# Shaping a nanobody against a Vibrio acetyltransferase

The target was the [ribosomal protein uS5]-alanine N-acetyltransferase from Vibrio. The site combined strands, helices and loops, with acidic side chains lying beside nonpolar patches.

Target sequence: MERLSTPQQVFEQDGDIILRTAEPTDGQLISDYFIANRAHLKQWEPRREDAFFSESGWTQRLIKLNELHRMGLGYYLIIIDSESGEMLGTVSFSNISRFPFHACNLGYSLGENAQGRGVMTRALKMAVNYMFNIQNIHRIMAGYMPRNQRSEAVLNRLGFKREGFAEDYLLIDGRWEDHNLTSLINPNWKES

Starting nanobody (VHH): EVQLVESGGGLVQPGGSLRLSCAASGFTFSSFTMGWFRQAPGQEREFVAAINRSSSYTDYSDSAEGRFTISRDNAKNTVYLQMNSLKPEDTGVYFCARAFSYSRVERGAVWGQGTQVTVSS

The two are predicted to dock like this:
């Protein structure tokens, strides 16, 4: 079977936010975001090497991520304030599997100063639409630590349903953390 | 209000040089990708060059590669296009663009008024 064409880049806007595919040229934008939010995100994310907080390190990572996007194997998206140009957060899809699973994992982060504006819910609606209607994914899976009430609320608003609990699921900030496991099902999935 | 003001255009002979400037105001200049496009009469606007926030990446159209250099000065809120070895086919109105994306500079772009470049003997 012939491989489908290169997946379309994301560029979507909802009012004052833009959701778009990260590019190799975003190295400074993304490294600045993670530097500014390092303390805010520390308890929710894996420990990171120094390159994660440098423009050059992110530029190299983005070259690899851009290739994964072209191959349909992973999507790394960023949320931009349309007036200031500042990065507000991240949305990523990884572990993309095709037949017979047709599924992927969702990850996301939101900057401290972007809280309370509905940003993540609005961005995830656009991102889910891309995955369901452009990439024809059937299942999006997301896990959150039980104490992460903000993440739980976002997933609930988007209609994710809890499917399980995973003990010691991810190594977060030096500790193996339990996660609640959720999924969202594409009601319009199309065979072929 | 977002404003982009191009300058530095003019009449020049083939083989000559011009330096275009684009003064930006009304937004955080260092947060955006900047680009240059040009438009000849009766033709669509075409990509010339782009530069990311930190100047770590530049890109050029095939016709500009090797002859034009895009640069920026974030302290002065200005983007430049140094044009060397100019040819008659470089004639057109040159537009500065503020963009949200490097690979899709035209998507959601804010445009300046343009500056005329005329290359003729």
């Amino acid at each position: 079977m012939e491989r489908l064409s290169t997946p379309q880049q994301v560029f979507e806007q909802d009012g004052d936010i833009i959701l778009r595919t990260a590019e190799p040229t975003d190295g400074q934008l993304i490294s600045d975001y993670f530097i500014a939010n390092r303390a805010h995100l520390k308890q929710w994310e894996p420990r990171r090497e120094d390159a994660f907080f440098s423009e050059s390190g992110w530029t190299q990572r983005l070259i690899k991520l851009n290739e994964l996007h072209r191959m349909g194997l992973g999507y790394y998206l960023i949320i931009i304030d349309s007036e200031s140009g500042e990065m507000l957060g991240t949305v990523s899809f990884s572990n993309i599997s095709r037949f017979p699973f047709h599924a992927c994992n969702l990850g996301y982060s939101l900057g401290e100063n972007a809280q309370g504006r509905g940003v993540m819910t609005r961005a995830l609606k656009m991102a889910v639409n891309y995955m369901f209607n452009i990439q024809n994914i059937h299942r999006i899976m997301a896990g959150y630590m039980p104490r992460n009430q903000r993440s739980e609320a976002v997933l609930n608003r988007l209609g994710f349903k809890r499917e399980g609990f995973a003990e010691d699921y991810l190594l977060i900030d030096g500790r193996w953390e339990d996660h609640n496991l959720t999924s969202l099902i594409n009601p319009n999935w199309k065979e072929s | 209000e977002v404003q982009l003001v191009e300058s530095g255009g003019g009449l020049v002979q083939p083989g000559g040089s011009l330096r275009l400037s684009c003064a930006a105001s009304g937004f955080t200049f260092s947060s955006f990708t900047m680009g240059w496009f040009r438009q000849a009469p009766g033709q669509e606007r075409e990509f010339v060059a782009a530069i990311n926030r930190s100047s770590s990446y530049t890109d050029y159209s095939d016709s500009a590669e090797g002859r034009f250099t895009i640069s920026r000065d974030n302290a002065k809120n200005t983007v430049y296009l140094q044009m060397n070895s100019l040819k008659p086919e470089d004639t057109g109105v040159y537009f500065c663009a503020r963009a949200f994306s490097y690979s899709r500079v035209e998507r959601g772009a804010v445009w300046g008024q343009g500056t005329q470049v005329t290359v003729s003997s």

Every structure and binding change here came from computation, not experiment. Residues are numbered sequentially along each chain, without an antibody numbering scheme. Each variant was built on the parent sequence, meaning the best design up to that point, and every replacement was in the nanobody.

## CDR1 and CDR3 against the target's loops

Variant 1 carried S31N in CDR1 and was predicted to outperform the parent sequence. Serine had rested against target G85. Asparagine kept that contact and added a hydrogen bond to the backbone of target S84, probably because its amide reached farther. Binder F100 also picked up target I80. S31N was carried forward.

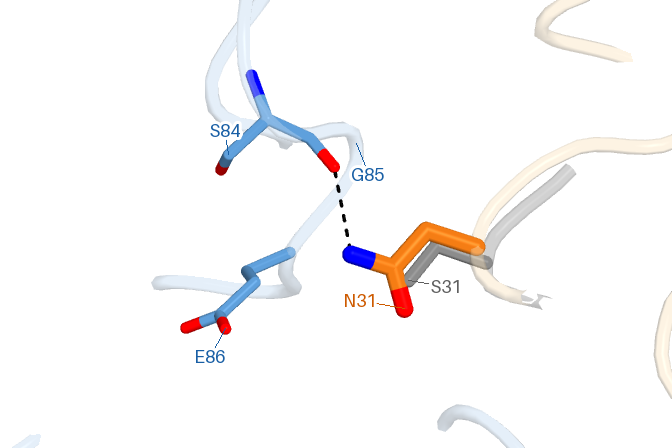
S31N beside target S84, G85 and E86, with the old side chain gray, the new one orange and target residues blue. The close-ups each come from a single predicted structure, whose polar contacts are dashed; the discussion ignores those that don't recur across predictions.

Following S101F in CDR3, the target was predicted to be bound far more weakly than by the parent sequence. Serine had hydrogen-bonded to target E23, whereas this variant could not be placed reliably. A phenyl ring cannot make that bond and may have been too bulky.

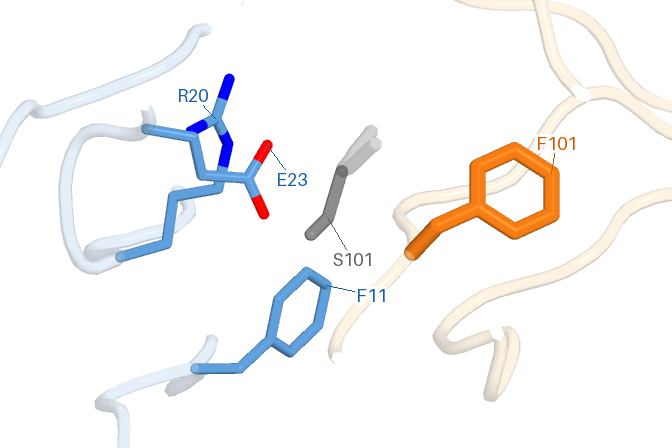
S101F laid onto the parent's pose, near target F11, R20 and E23.

For R98Q with S101H, both in CDR3, the computed verdict was a loss. Arginine had only grazed target S82, and glutamine found no lasting partner. Histidine kept the bond to target E23 and added one to Q9, but the nanobody shifted, trading several CDR1 and CDR2 contacts for others. Bonding to E23 was apparently not enough, though either replacement could have been responsible.

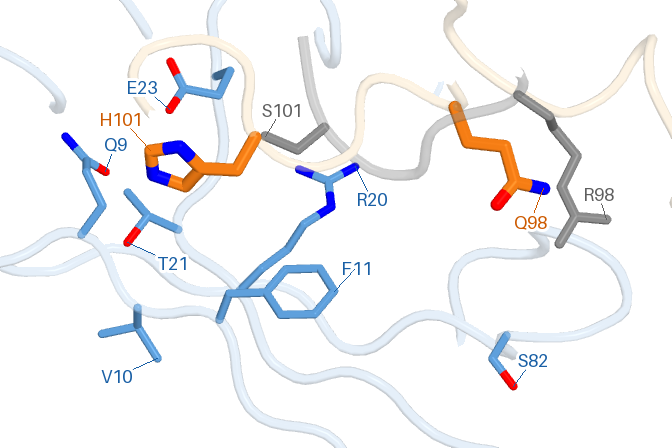
S101H and R98Q with target residues including Q9, E23 and S82.

Variant 4 paired R53Y in CDR2 with S101A and fell far below the parent sequence in the predictions. Arginine had lain against target L29, and serine had bonded to target E23. No dependable binding mode remained, so the two effects could not be separated.

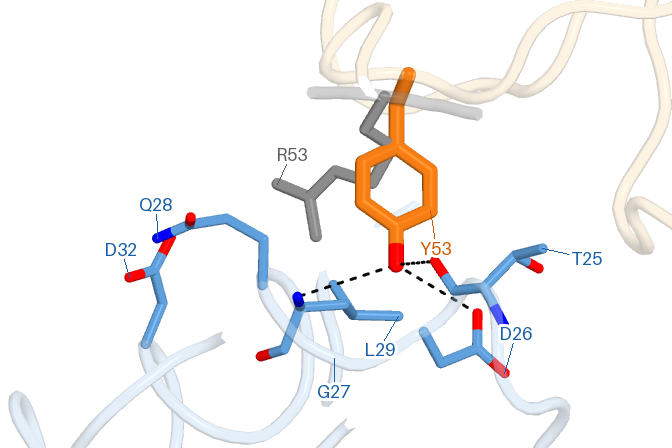
R53Y near target Q28, L29 and D32.

After N31L with R107K in CDR3, modelled binding was far worse. Leucine lacked the amide that had reached target S84, while lysine lacked the flat guanidinium group of the arginine that had lain against target F11. Either could have mattered, but the complex was too uncertain to tell.

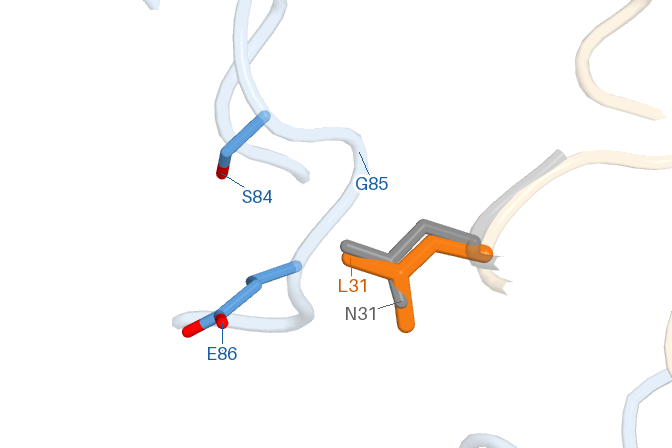
N31L laid onto the parent's pose, beside target S84, G85 and E86.

The predicted verdict on Y102F in CDR3 was a large gain. Both rings sat against target T25, and both residues bonded to target E23 through their backbone. Elsewhere, binder R53 gained a salt bridge to target D32. Shedding a hydroxyl can make a ring easier to bury, but the unchanged local contacts did not explain so large an effect. Y102F was kept.

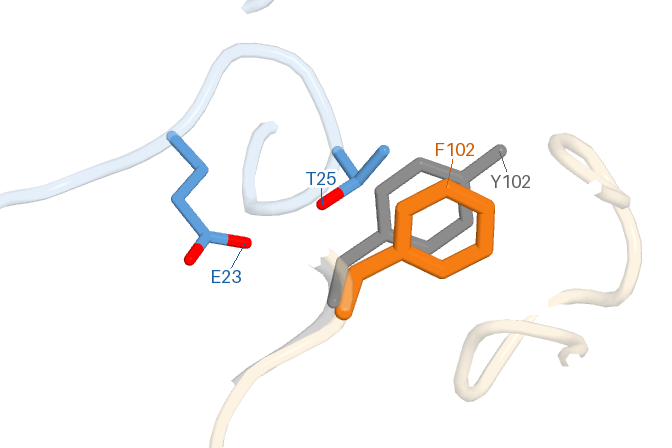
Y102F beside target E23 and T25.

## CDR2 along the helices

Variant 7, Y57L in CDR2, was computed to underperform the parent sequence. Tyrosine had spanned target T25 and T59, whereas leucine reached only T25. Hydrogen bonds from binder N52 to the target T25 backbone and from binder S56 to target E55 also disappeared, suggesting that the ring had helped seat the loop.

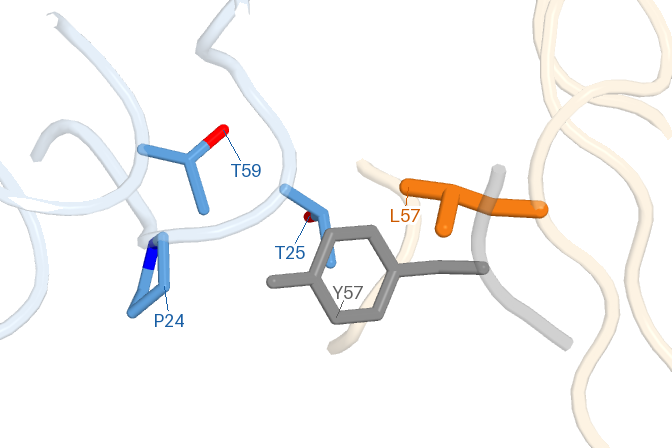
Y57L with target P24, T25 and T59.

Following R53F, the target was expected to be bound far less well. Arginine had offered both packing against target L29 and a salt bridge to D32. Phenylalanine touched target Q28 and L29 but had no charge to pair. Binder S54 also lost its bond to target E55, and binder F100 left target I80. Packing alone seemed a poor substitute for the charge.

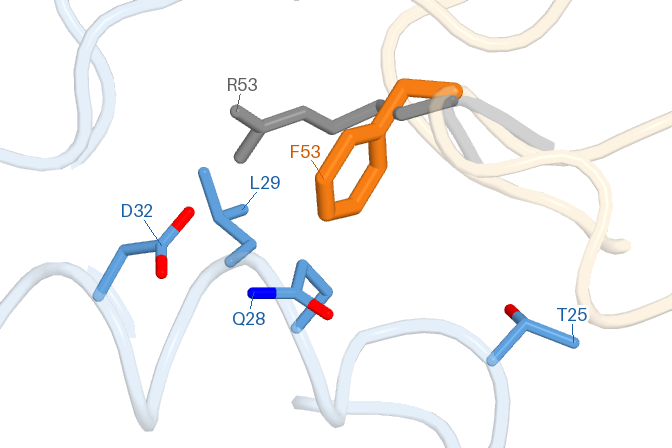
R53F among target T25, Q28, L29 and D32.

Y57F with R107L came out as a predicted gain. Phenylalanine held on to target T25 and T59 and added P24, consistent with this patch suiting an aromatic ring. Leucine gave up arginine's bond to the target F11 backbone but stayed against that nonpolar residue, and binder N52 gained packing with target T25. Both replacements were carried forward, and neither could be credited alone.

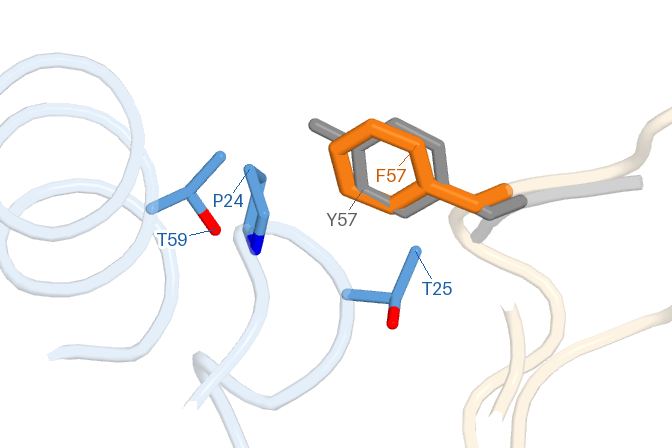
Y57F with target P24, T25 and T59.

## Around the target's E23 and S84 loops

Variant 10 combined F32E in CDR1 with S103G in CDR3, and its predicted standing was far below the parent sequence. Phenylalanine had covered target S84 and G85, while serine had bonded to target E23 through both backbone and side chain. The variant had no trustworthy placement. Adding negative charge near an acidic loop and loosening CDR3 with glycine were both plausible causes.

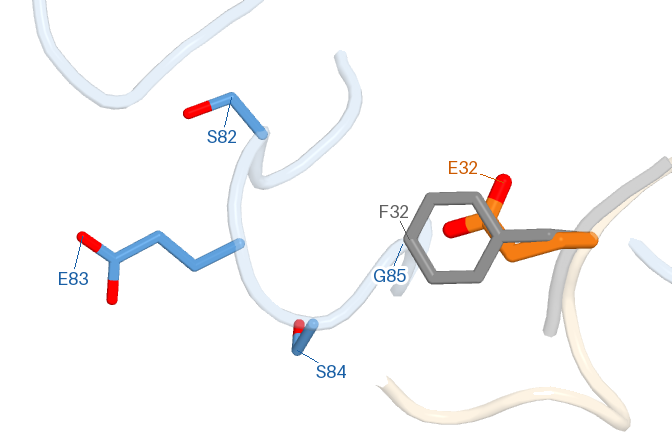
F32E laid onto the parent's pose, beside target S82, E83, S84 and G85.

With F32Y and S103D, the target was predicted to be bound about as well as by the parent sequence. Tyrosine preserved the ring's packing and added hydrogen bonds to the backbones of target E83 and G85. Aspartate kept the backbone bond to target E23 and gained one to R3, but swapped serine's side-chain bond for a negative charge close to E23. Benefit and repulsion may have cancelled, and neither replacement was kept.

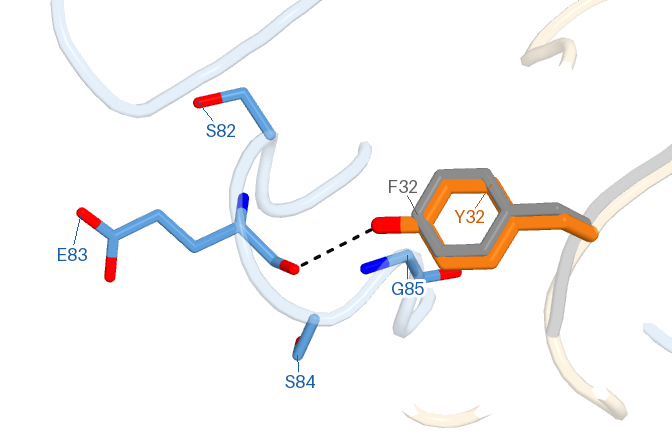
F32Y beside target S82, E83, S84 and G85.

For N52P in CDR2 with L107I, the modelled verdict was a loss. Isoleucine met target F11 as leucine had. Proline still touched target T25 but could not donate asparagine's hydrogen bond to its backbone, and binder S56 lost its bond to target E55. The contacts pointed toward proline, although it was not tested alone.

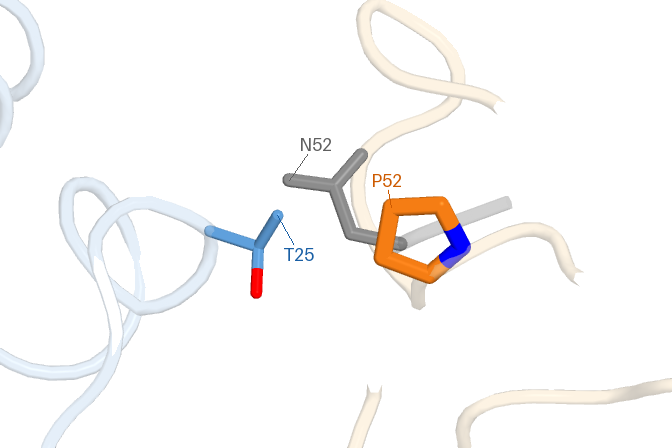
N52P next to target T25.

Variant 13, carrying R98T and S101D, was predicted to trail the parent sequence by a wide margin. Arginine had merely brushed target S82 and E83, while serine had bonded to target E23. Aspartate may have been repelled by that glutamate, but no reliable structure emerged to support the idea.

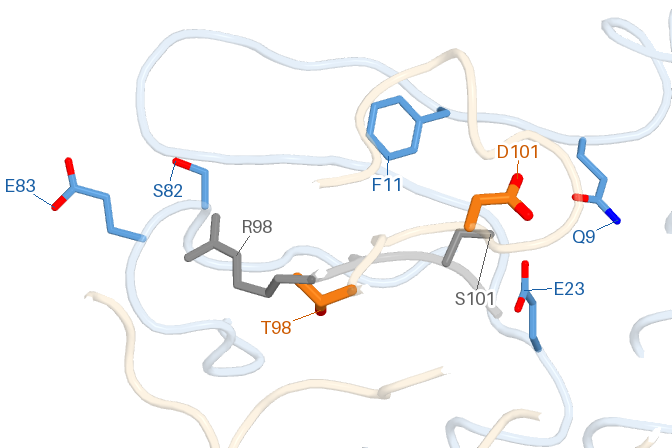
S101D and R98T with target residues including E23, S82 and E83.

Following F102L, computed binding was worse. Leucine retained the contact with target T25 and the backbone bond to E23, and also touched target M1. Its neighbour, binder S101, exchanged its bond to target E23 for packing against R20. The contacts gave no clear explanation, but phenylalanine was now favored here over both tyrosine and leucine, perhaps for being flat and nonpolar.

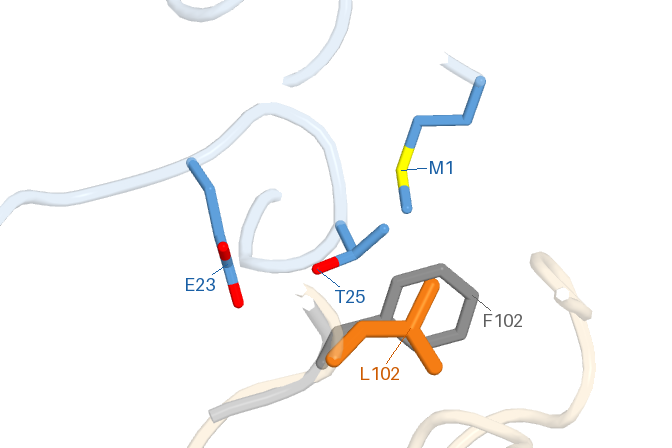
F102L with target M1, E23 and T25.

## The strand surface and the flanking contacts

The predicted verdict on T33Y in CDR1 with F100L in CDR3 was a gain. Threonine had made no stable contact, whereas the longer tyrosine hydrogen-bonded to target D26. Leucine kept the packing with target I18 and S82 and the backbone bond to R20, but let go of F11 and I80. Binder S101 came to rest on target R20, binder S101 and F102 lost their bonds to target E23, and binder N52 lost its packing with target T25. The new bond may have outweighed these losses, though neither replacement was isolated. Both were kept.

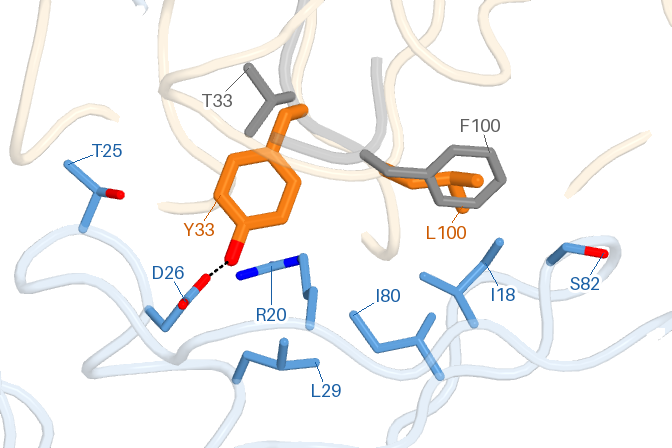
F100L and T33Y with target residues including I18, R20, D26 and S82.

Variant 16, R53G, underperformed the parent sequence in the predictions. Arginine had hydrogen-bonded to target Q28, lain along Q28 and L29, and paired with D32. Glycine hardly reached Q28, and a new backbone bond from binder S54 to that residue apparently did not compensate. As with R53F, the result suggested a preference for a long, positive side chain.

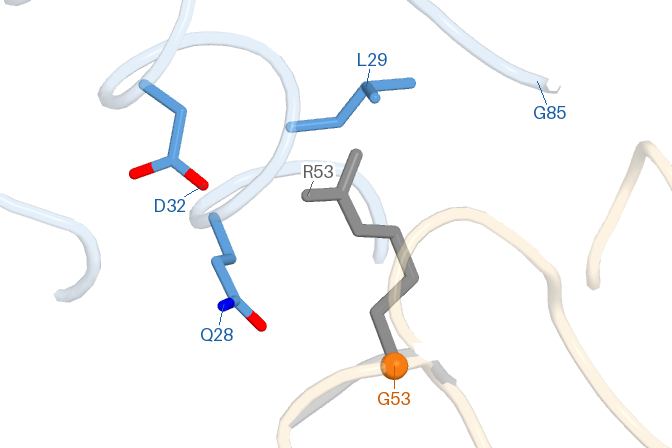
R53G near target Q28, L29 and D32.

Following N31S, the target was expected to be bound about as well as before. Restoring serine removed the bond to the target S84 backbone and left the contact with G85. Asparagine's earlier advantage seemed to matter less in this background, for reasons the contacts did not reveal. The parent sequence kept N31.

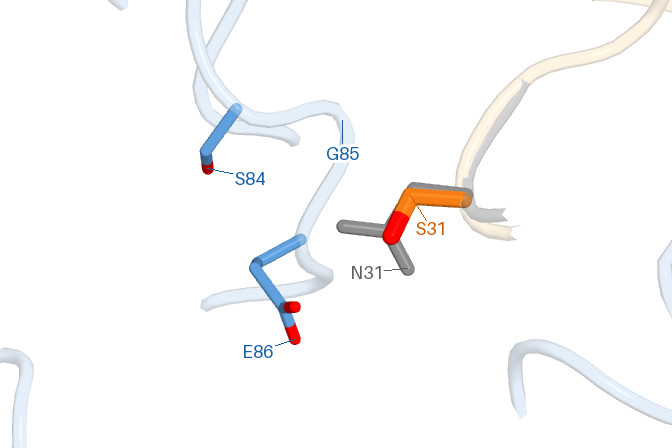
N31S beside target S84, G85 and E86.

## The whole interface

The best design was variant 15, which carried S31N, T33Y, Y57F, F100L, Y102F and R107L. It was predicted to bind far better than the starting nanobody, and its interface was modelled with confidence.

Final sequence: EVQLVESGGGLVQPGGSLRLSCAASGFTFSNFYMGWFRQAPGQEREFVAAINRSSSFTDYSDSAEGRFTISRDNAKNTVYLQMNSLKPEDTGVYFCARALSFSRVELGAVWGQGTQVTVSS

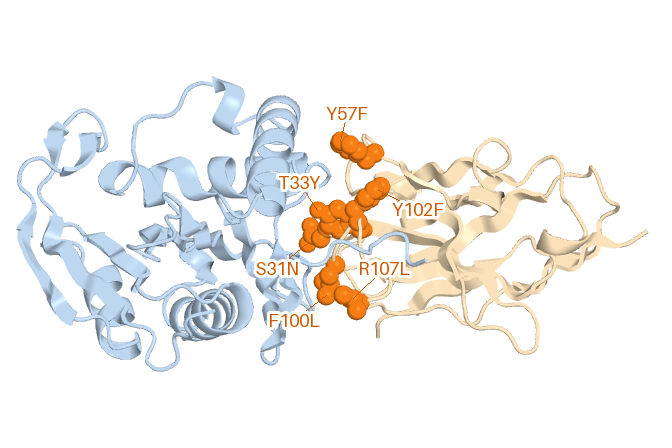
The final complex, with the target pale blue, the binder pale orange and side chains that differ from the start as orange spheres.

The predictions favored a binder that placed nonpolar rings around target T25, with phenylalanine at 102 and 57. Leucine did worse at both, yet it featured in improved pairs at binder 100 and 107, against target I18 and F11. Arginine was preferred at binder 53, where it could pack along the helix and pair with target D32.

Hydrogen bonds completed the favored interface: binder Y33 to target D26, N52 to the target T25 backbone, S54 and S56 to target E55, and S103 to target E23. An aromatic residue at binder 32 covered target S84 and G85, while position 31 ultimately accepted asparagine or serine.

The predictions argued for keeping serine at binder 101, since every variant that replaced it did worse, although only phenylalanine was tried alone. On the weaker evidence of paired replacements, they also discouraged acidic side chains at binder 32 and 101, proline at 52 and glycine at 103.